# Mutating a nanobody against arsenate reductase

The target is a bacterial arsenate reductase.

Target sequence: MSQAKIYYNPRCSKSRATLKLLQEQGVEVETINYLENPPTSEELDNICQGLGIEPIALIRTKEKRFSELGLSISQPLSREKWFEIMIQNPILIERPIVVYQNKVVLGRPPENVLDILK

Starting nanobody, numbered sequentially: QVQLVESGGALVQPGGSLRLSCAASGFTSRPNLMRWYRQAPGKEREWVAGMMVSLDIISYEDSVKGRFTISRDDARNTVYLQMNSLKPEDTAVYYCNVEARRNYWGQGTQVTVSS

Predicted structure:
């Protein structure tokens, strides 16, 4: 049995739409409110690898919190430090993130989730 | 009671140095961030330097990089701002800011860079 995992914010419309699409496809879904239960460093690393991106690309750099921390996109931090920043400041994590089998997608737009169900 | 007390502000010549201190007390939760801000007359308060405490990540506003150094003395619960090669445009009231569960601010200390 394959279960999808969605890291989502229930107050984010794209998060809600992505979850709805998964449910309409009959997929069993584990929901994770990443604001309350942030991913671990290992989970974030797996997510970034699955998306084919560097950690900075998973960060919402236009979020006020990013500038409040004094961060810049060019700052020479290790992968692990970027993950720890996201864990300590989960509002920074781009969402929704869907993990299904060995694939990862961002539900932006929500319809992207249909590609990983194929 | 949470209390932040800045000190070290002074009148100094261009090219001079100052060390600002921010003594922190009364915190019941671990600080996340320790930061310095400044505000020149008629301008908005601007971020200068910051430290993410648990990760020891330090960041600086571009105009102060290489001239200012933020540091911490855990034993004294004090954060510092070493300011070198001071310029007239560094003239401002400097404020300590500590984030824990809430943001806390000190009263400010005046730095004036003038001939």
């Amino acid at each position: 049995m394959s279960q999808a995992k969605i890291y989502y914010n229930p107050r984010c419309s794209k998060s809600r739409a992505t979850l709805k699409l998964l449910q309409e496809q009959g997929v069993e879904v584990e929901t994770i409110n990443y604001l309350e239960n942030p991913p671990t460093s290992e989970e974030l690393d797996n997510i970034c690898q699955g998306l084919g991106i560097e950690p900075i690309a998973l960060i919402r750099t236009k979020e006020k919190r990013f500038s409040e921390l004094g961060l810049s996109i060019s700052q020479p931090l290790s992968r692990e430090k970027w993950f720890e920043i996201m864990i300590q400041n989960p509002i920074l994590i781009e969402r929704p993130i869907v993990v299904y089998q060995n694939k990862v997608v961002l539900g932006r737009p929500p319809e992207n989730v249909l590609d990983i169900l194929k | 009671q949470v209390q932040l007390v800045e000190s070290g502000g002074a009148l100094v010549q261009p090219g001079g140095s100052l060390r600002l201190s921010c003594a922190a007390s009364g915190f019941t939760s671990r600080p996340n961030l320790m930061r310095w801000y400044r505000q020149a007359p008629g301008k908005e308060r601007e971020w200068v330097a910051g430290m993410m405490v648990s990760l020891d990540i330090i960041s600086y506003e571009d105009s102060v990089k290489g001239r200012f150094t933020i540091s911490r003395d855990d034993a004294r619960n004090t954060v510092y701002l070493q300011m070198n090669s001071l310029k007239p445009e560094d003239t401002a009231v400097y404020y300590c800011n500590v984030e824990a569960r809430r943001n806390y601010w000190g009263q400010g200390t005046q730095v004036t860079v003038s001939s």

All structures and binding outcomes here are computed, and none is measured.

## Candidate 1

What does L to P at nanobody position 33, in CDR1, do?

Prediction: Affinity is lower. Neither this candidate nor the starting parent sequence docks convincingly, so the comparison is uncertain.

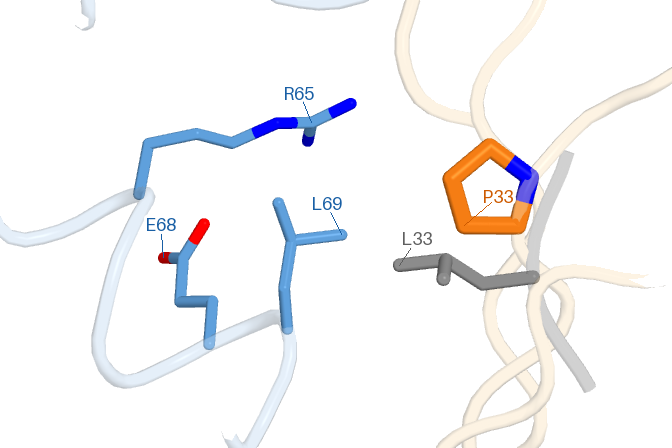
L to P at position 33 beside target R65, E68 and L69, with old side chains gray, new ones orange and target residues blue. Throughout, dashed lines are the polar contacts of just the one model drawn; a bond that most other predictions lack is treated as absent in the text.

## Candidate 2

What about three CDR2 mutations: L to E at position 55, I to Q at 57 and S to N at 59?

Prediction: The set is harmful. The loop becomes more polar, but with neither design reliably placed, contacts offer no explanation.

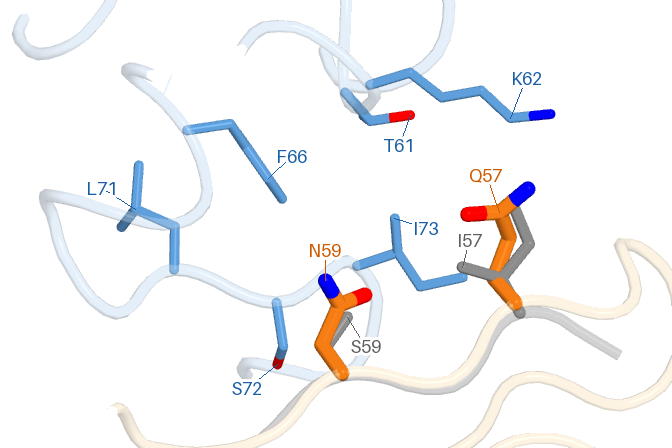
The mutations at 57 and 59 near target K62, F66 and L71, with the parent overlaid on the new pose.

## Candidate 3

How does S to E at position 59 fare?

Prediction: The nanobody binds more weakly, though both poses are again doubtful. The starting sequence remains the parent.

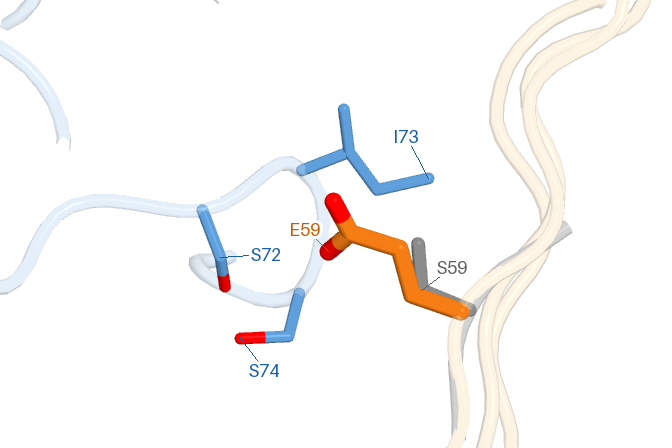
S to E at position 59 near target S72, I73 and S74, with the parent overlaid on the new pose.

## Candidate 4

What follows from M to I at position 52 with S to K at 54?

Prediction: Affinity is higher, and this becomes the parent sequence. A credible pose emerges, with I52 against target L69 and K54 grazing target Q88. Pairing isoleucine with leucine plausibly buries hydrophobic surface, but neither mutation is tested alone.

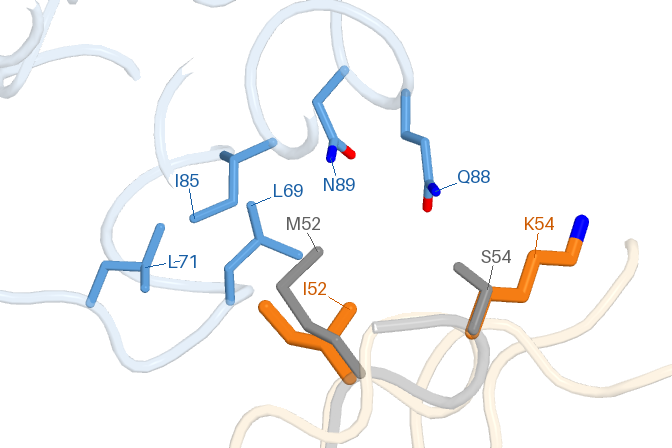
The mutations at 52 and 54 near target L69, L71 and Q88.

## Candidate 5

What happens with E to D at position 99, in CDR3?

Prediction: Binding is much weaker. E99 forms a salt bridge with target R65, despite the like charge of target E68 nearby. Aspartate keeps the charge but may be too short to bridge, and the pose becomes unreliable.

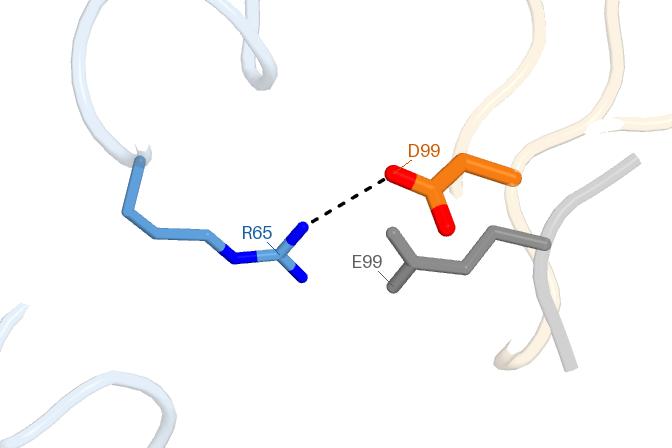
E to D at position 99 beside target R65.

## Candidate 6

How does L to N at position 33 compare?

Prediction: It is very harmful. L33 rests against target L69, whereas N33 yields no dependable pose. A polar amide is probably a poor partner for leucine.

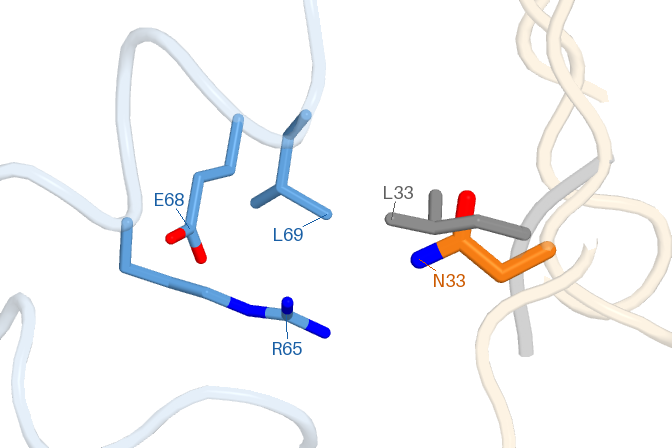
L to N at position 33 near target R65, E68 and L69, overlaid on the parent's pose.

## Candidate 7

What about S to F at position 29, L to P at 55 and I to V at 57?

Prediction: Affinity is far lower, and docking becomes uncertain. In the parent, S29 makes no lasting contact, L55 lies against target E84, I85 and Q88, and I57 meets target L77, K81 and I85. No single mutation can be blamed from this result.

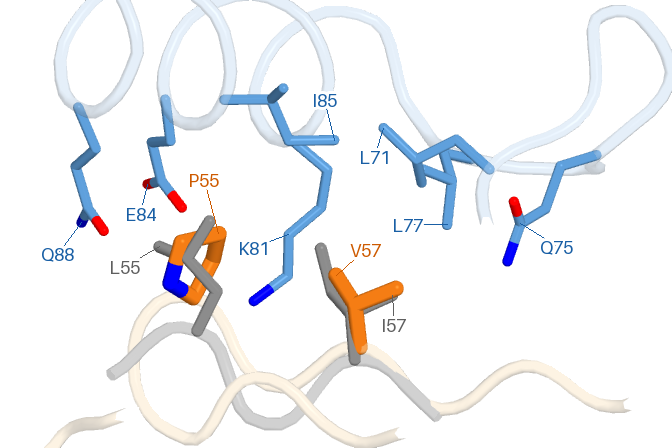
The mutations at 55 and 57 near target L77, K81 and I85, overlaid on the parent's pose.

## Candidate 8

What does L to P at position 55 do alone?

Prediction: The nanobody binds more tightly and becomes the parent sequence. Proline gives up leucine's backbone hydrogen bond to target K81 and its contact with Q88, but nestles against target K81, E84 and I85. I52 now reaches target L71 and K54 gains a salt bridge with target E84, although S59 stops packing against target G70. The rigid ring may set the loop in a better shape.

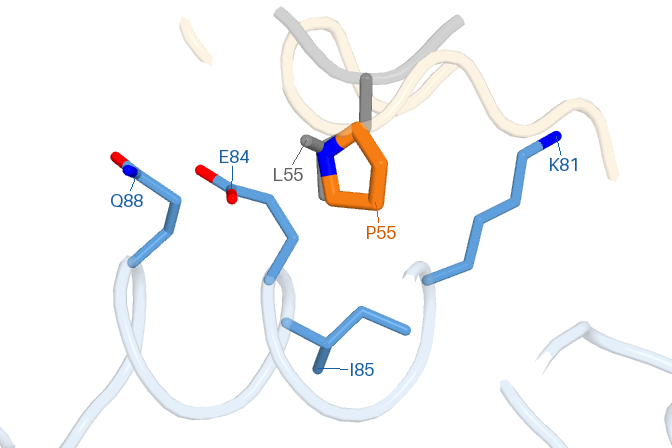
L to P at position 55 beside target K81, E84, I85 and Q88.

## Candidate 9

What comes of I to V at position 57 with N to D at 103?

Prediction: The pair is helpful and is carried forward. The smaller V57 keeps target L77 but loses I85, while S59 returns to target G70. Position 103 has no stable contact either way, and credit cannot be divided. In hindsight, F29 looks the likeliest problem in candidate 7.

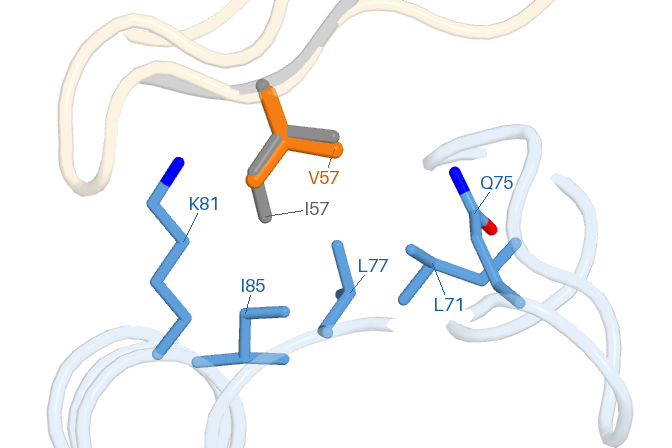
I to V at position 57 near target L77, K81 and I85.

## Candidate 10

How do L to W at position 33, P to Q at 55 and V to Y at 57 fare?

Prediction: Affinity falls sharply, with no trustworthy pose. The replaced residues touch target L69, the K81 to I85 stretch of helix, and L77, respectively. Aromatic bulk may crowd the interface, and losing proline may loosen CDR2.

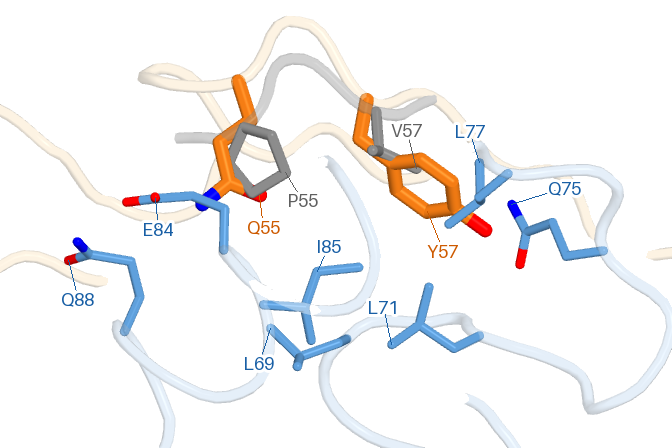
The mutations at 55 and 57 near target L77, E84 and I85, overlaid on the parent's pose.

## Candidate 11

What about R to K at position 35 with V to W at 57?

Prediction: Binding is far weaker, and the placement is doubtful. R35 donates a hydrogen bond to the backbone of target E68, which lysine may not reach. Tryptophan may also overfill valine's space beside target L77.

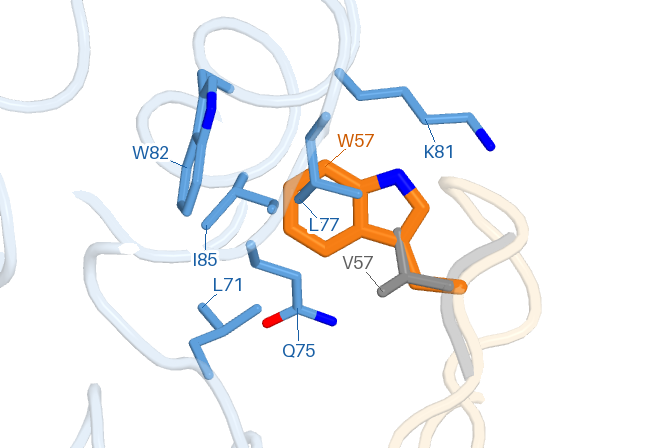
V to W at position 57 near target L77, K81 and W82, overlaid on the parent's pose.

## Candidate 12

What follows from L to Y at position 33 with I to L at 52?

Prediction: The pair is very harmful. Y33 keeps the contact with target L69 and adds a hydrogen bond to its backbone, while L52 holds L69 but loses target L71. Poorer hydrophobic fit may outweigh the new bond.

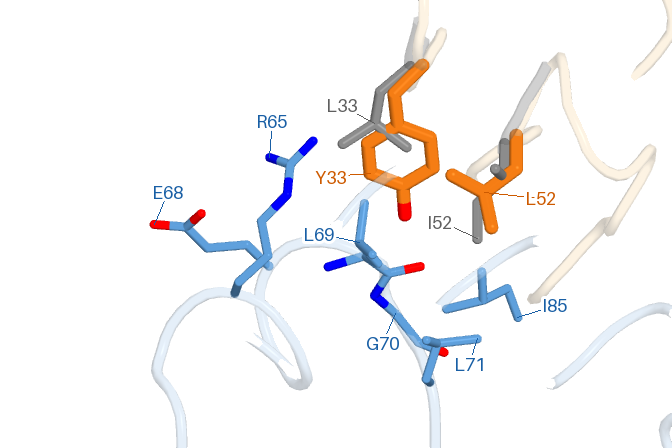
The mutations at 33 and 52 near target L69, G70 and L71.

## Candidate 13

What does S to T at position 59 do?

Prediction: Affinity is higher, making this the parent sequence. T59 stays against target G70 but drops serine's hydrogen bonds to the G70 backbone and target Q75. Its methyl group might improve the fit, though the contacts do not explain the gain.

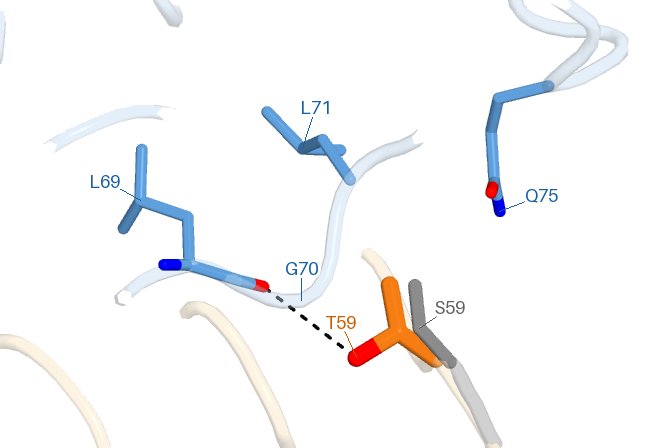
S to T at position 59 beside target L69, G70 and Q75.

## Candidate 14

How does E to G at position 99 compare?

Prediction: The nanobody binds much more weakly and has no reliable pose. Glycine cannot form the salt bridge with target R65. Together with the aspartate result, this suggests that both charge and reach matter.

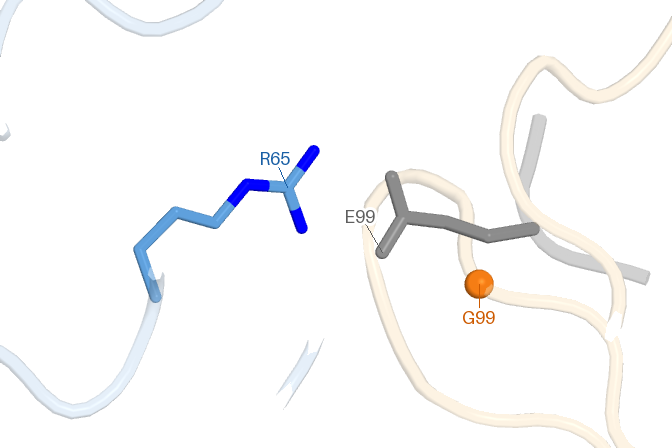
E to G at position 99 beside target R65.

## Candidate 15

What about P to V at position 55 with V to I at 57?

Prediction: Affinity is much lower. I57 adds target K81 and I85 to its L77 contact. V55 gains a backbone hydrogen bond to target K81 but packs only against E84. Meanwhile, K54 stops packing against target E84 and D56 loses its backbone bond to target K81, suggesting an unfavorable loop shift.

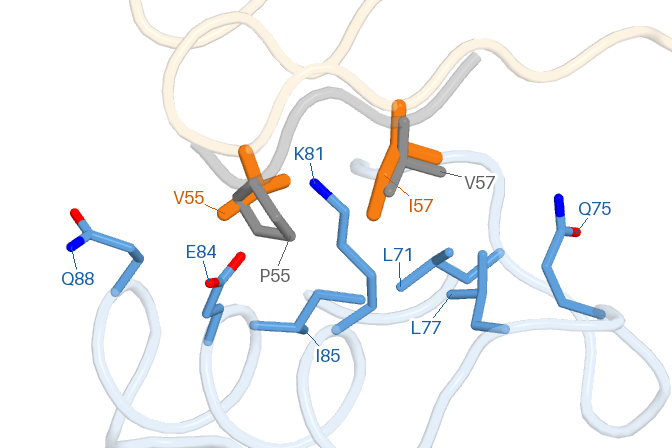
The mutations at 55 and 57 near target L77, K81, E84 and I85.

## Candidate 16

What comes of D to S at position 56 with T to I at 59?

Prediction: The pair is strongly harmful and leaves the pose uncertain. D56 bonds to target K81 through its backbone, which serine could also do, but its charge may matter near that lysine. Isoleucine may be too bulky in threonine's place against target G70.

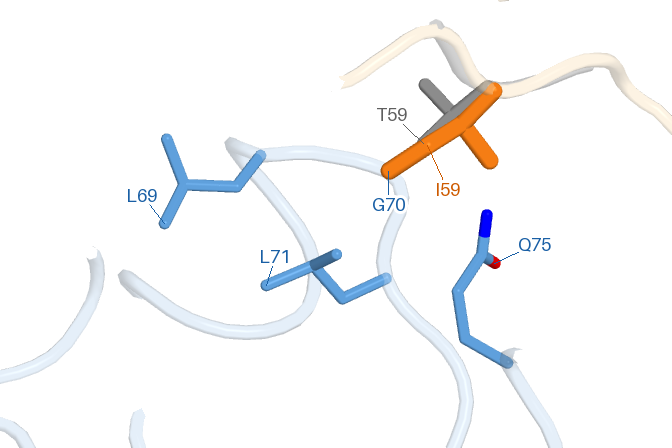
T to I at position 59 near target G70 and Q75, overlaid on the parent's pose.

## Candidate 17

What does I to F at position 58 do?

Prediction: It is harmless, with affinity about the same, and the parent stays. I58 only brushes target Q75, while F58 bonds to it through the backbone, so the ring itself probably adds little.

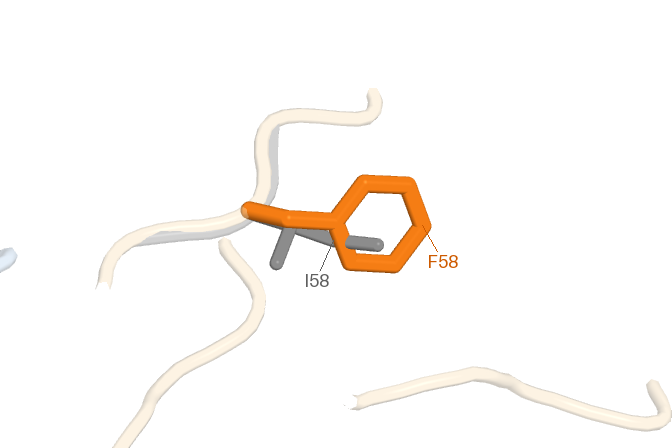
I to F at position 58, with no target residue near enough to draw.

## Candidate 18

How do R to K at position 35, I to K at 52 and K to Y at 54 fare?

Prediction: Binding is far weaker, with no convincing pose. The set removes the arginine bonded to target E68, replaces the hydrophobic partner of target L69 and L71 with a charge, and forfeits the salt bridge to target E84. Any of these could be responsible.

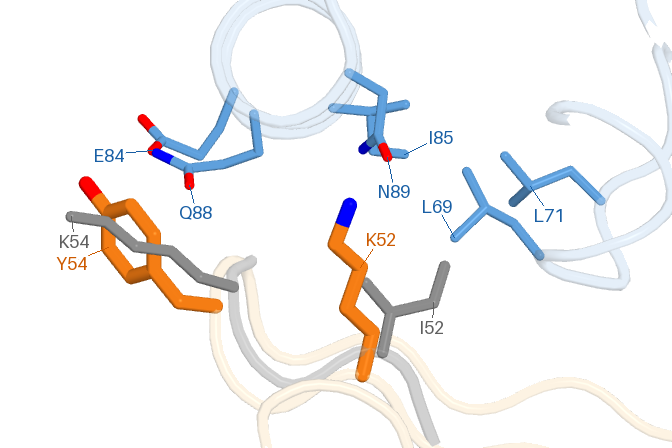
The mutations at 52 and 54 near target L69, L71 and E84, overlaid on the parent's pose.

## Candidate 19

What follows from P to I at position 31, N to T at 32 and I to F at 58?

Prediction: Affinity is higher, and all three are kept. F58 again makes its backbone bond to target Q75. Position 31 remains without steady contact, and T32 loses asparagine's faint touch on target R65. Since F58 alone changes little, the CDR1 mutations probably contribute, though contacts do not show how.

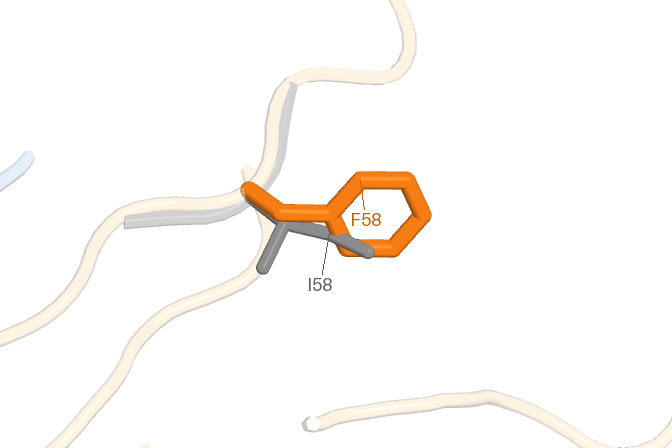
I to F at position 58, with no target residue near enough to draw.

## What does this target want from a binder?

Candidate 19 is the best design overall, with a confidently modelled interface and far higher predicted affinity than the start.

Final sequence: QVQLVESGGALVQPGGSLRLSCAASGFTSRITLMRWYRQAPGKEREWVAGMIVKPDVFTYEDSVKGRFTISRDDARNTVYLQMNSLKPEDTAVYYCNVEARRDYWGQGTQVTVSS

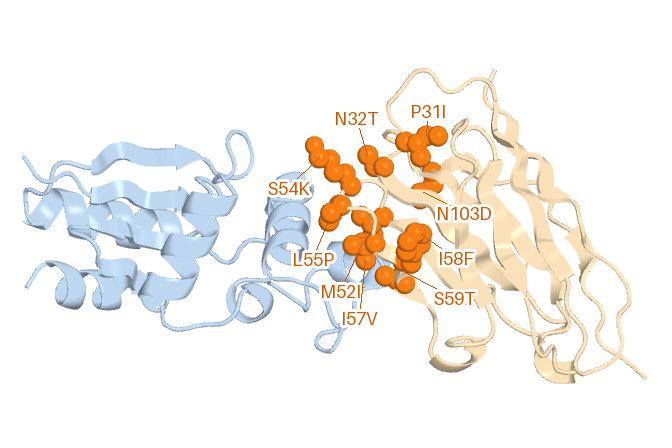
The final complex, target pale blue and nanobody pale orange, with side chains that differ from the start as orange spheres.

The predictions favor compact hydrophobic side chains: L33 against target L69, I52 against target L69 and L71, P55 against target K81, E84 and I85, and V57 against target L77. Framework W47 and the small T59 cover target G70.

Around these, they favor long charged side chains, with E99 reaching target R65, K54 pairing with target E84, and R35 bonding to the target E68 backbone. The backbones of D56 and F58 bond to target K81 and Q75, and T59 ends up bonded to the target L69 backbone.

They disfavor shortening E99 or putting asparagine at 33. Combinations that place aromatics at 33 or 57, replace R35 or I52, or undo P55 also fare badly, although individual blame there is less certain.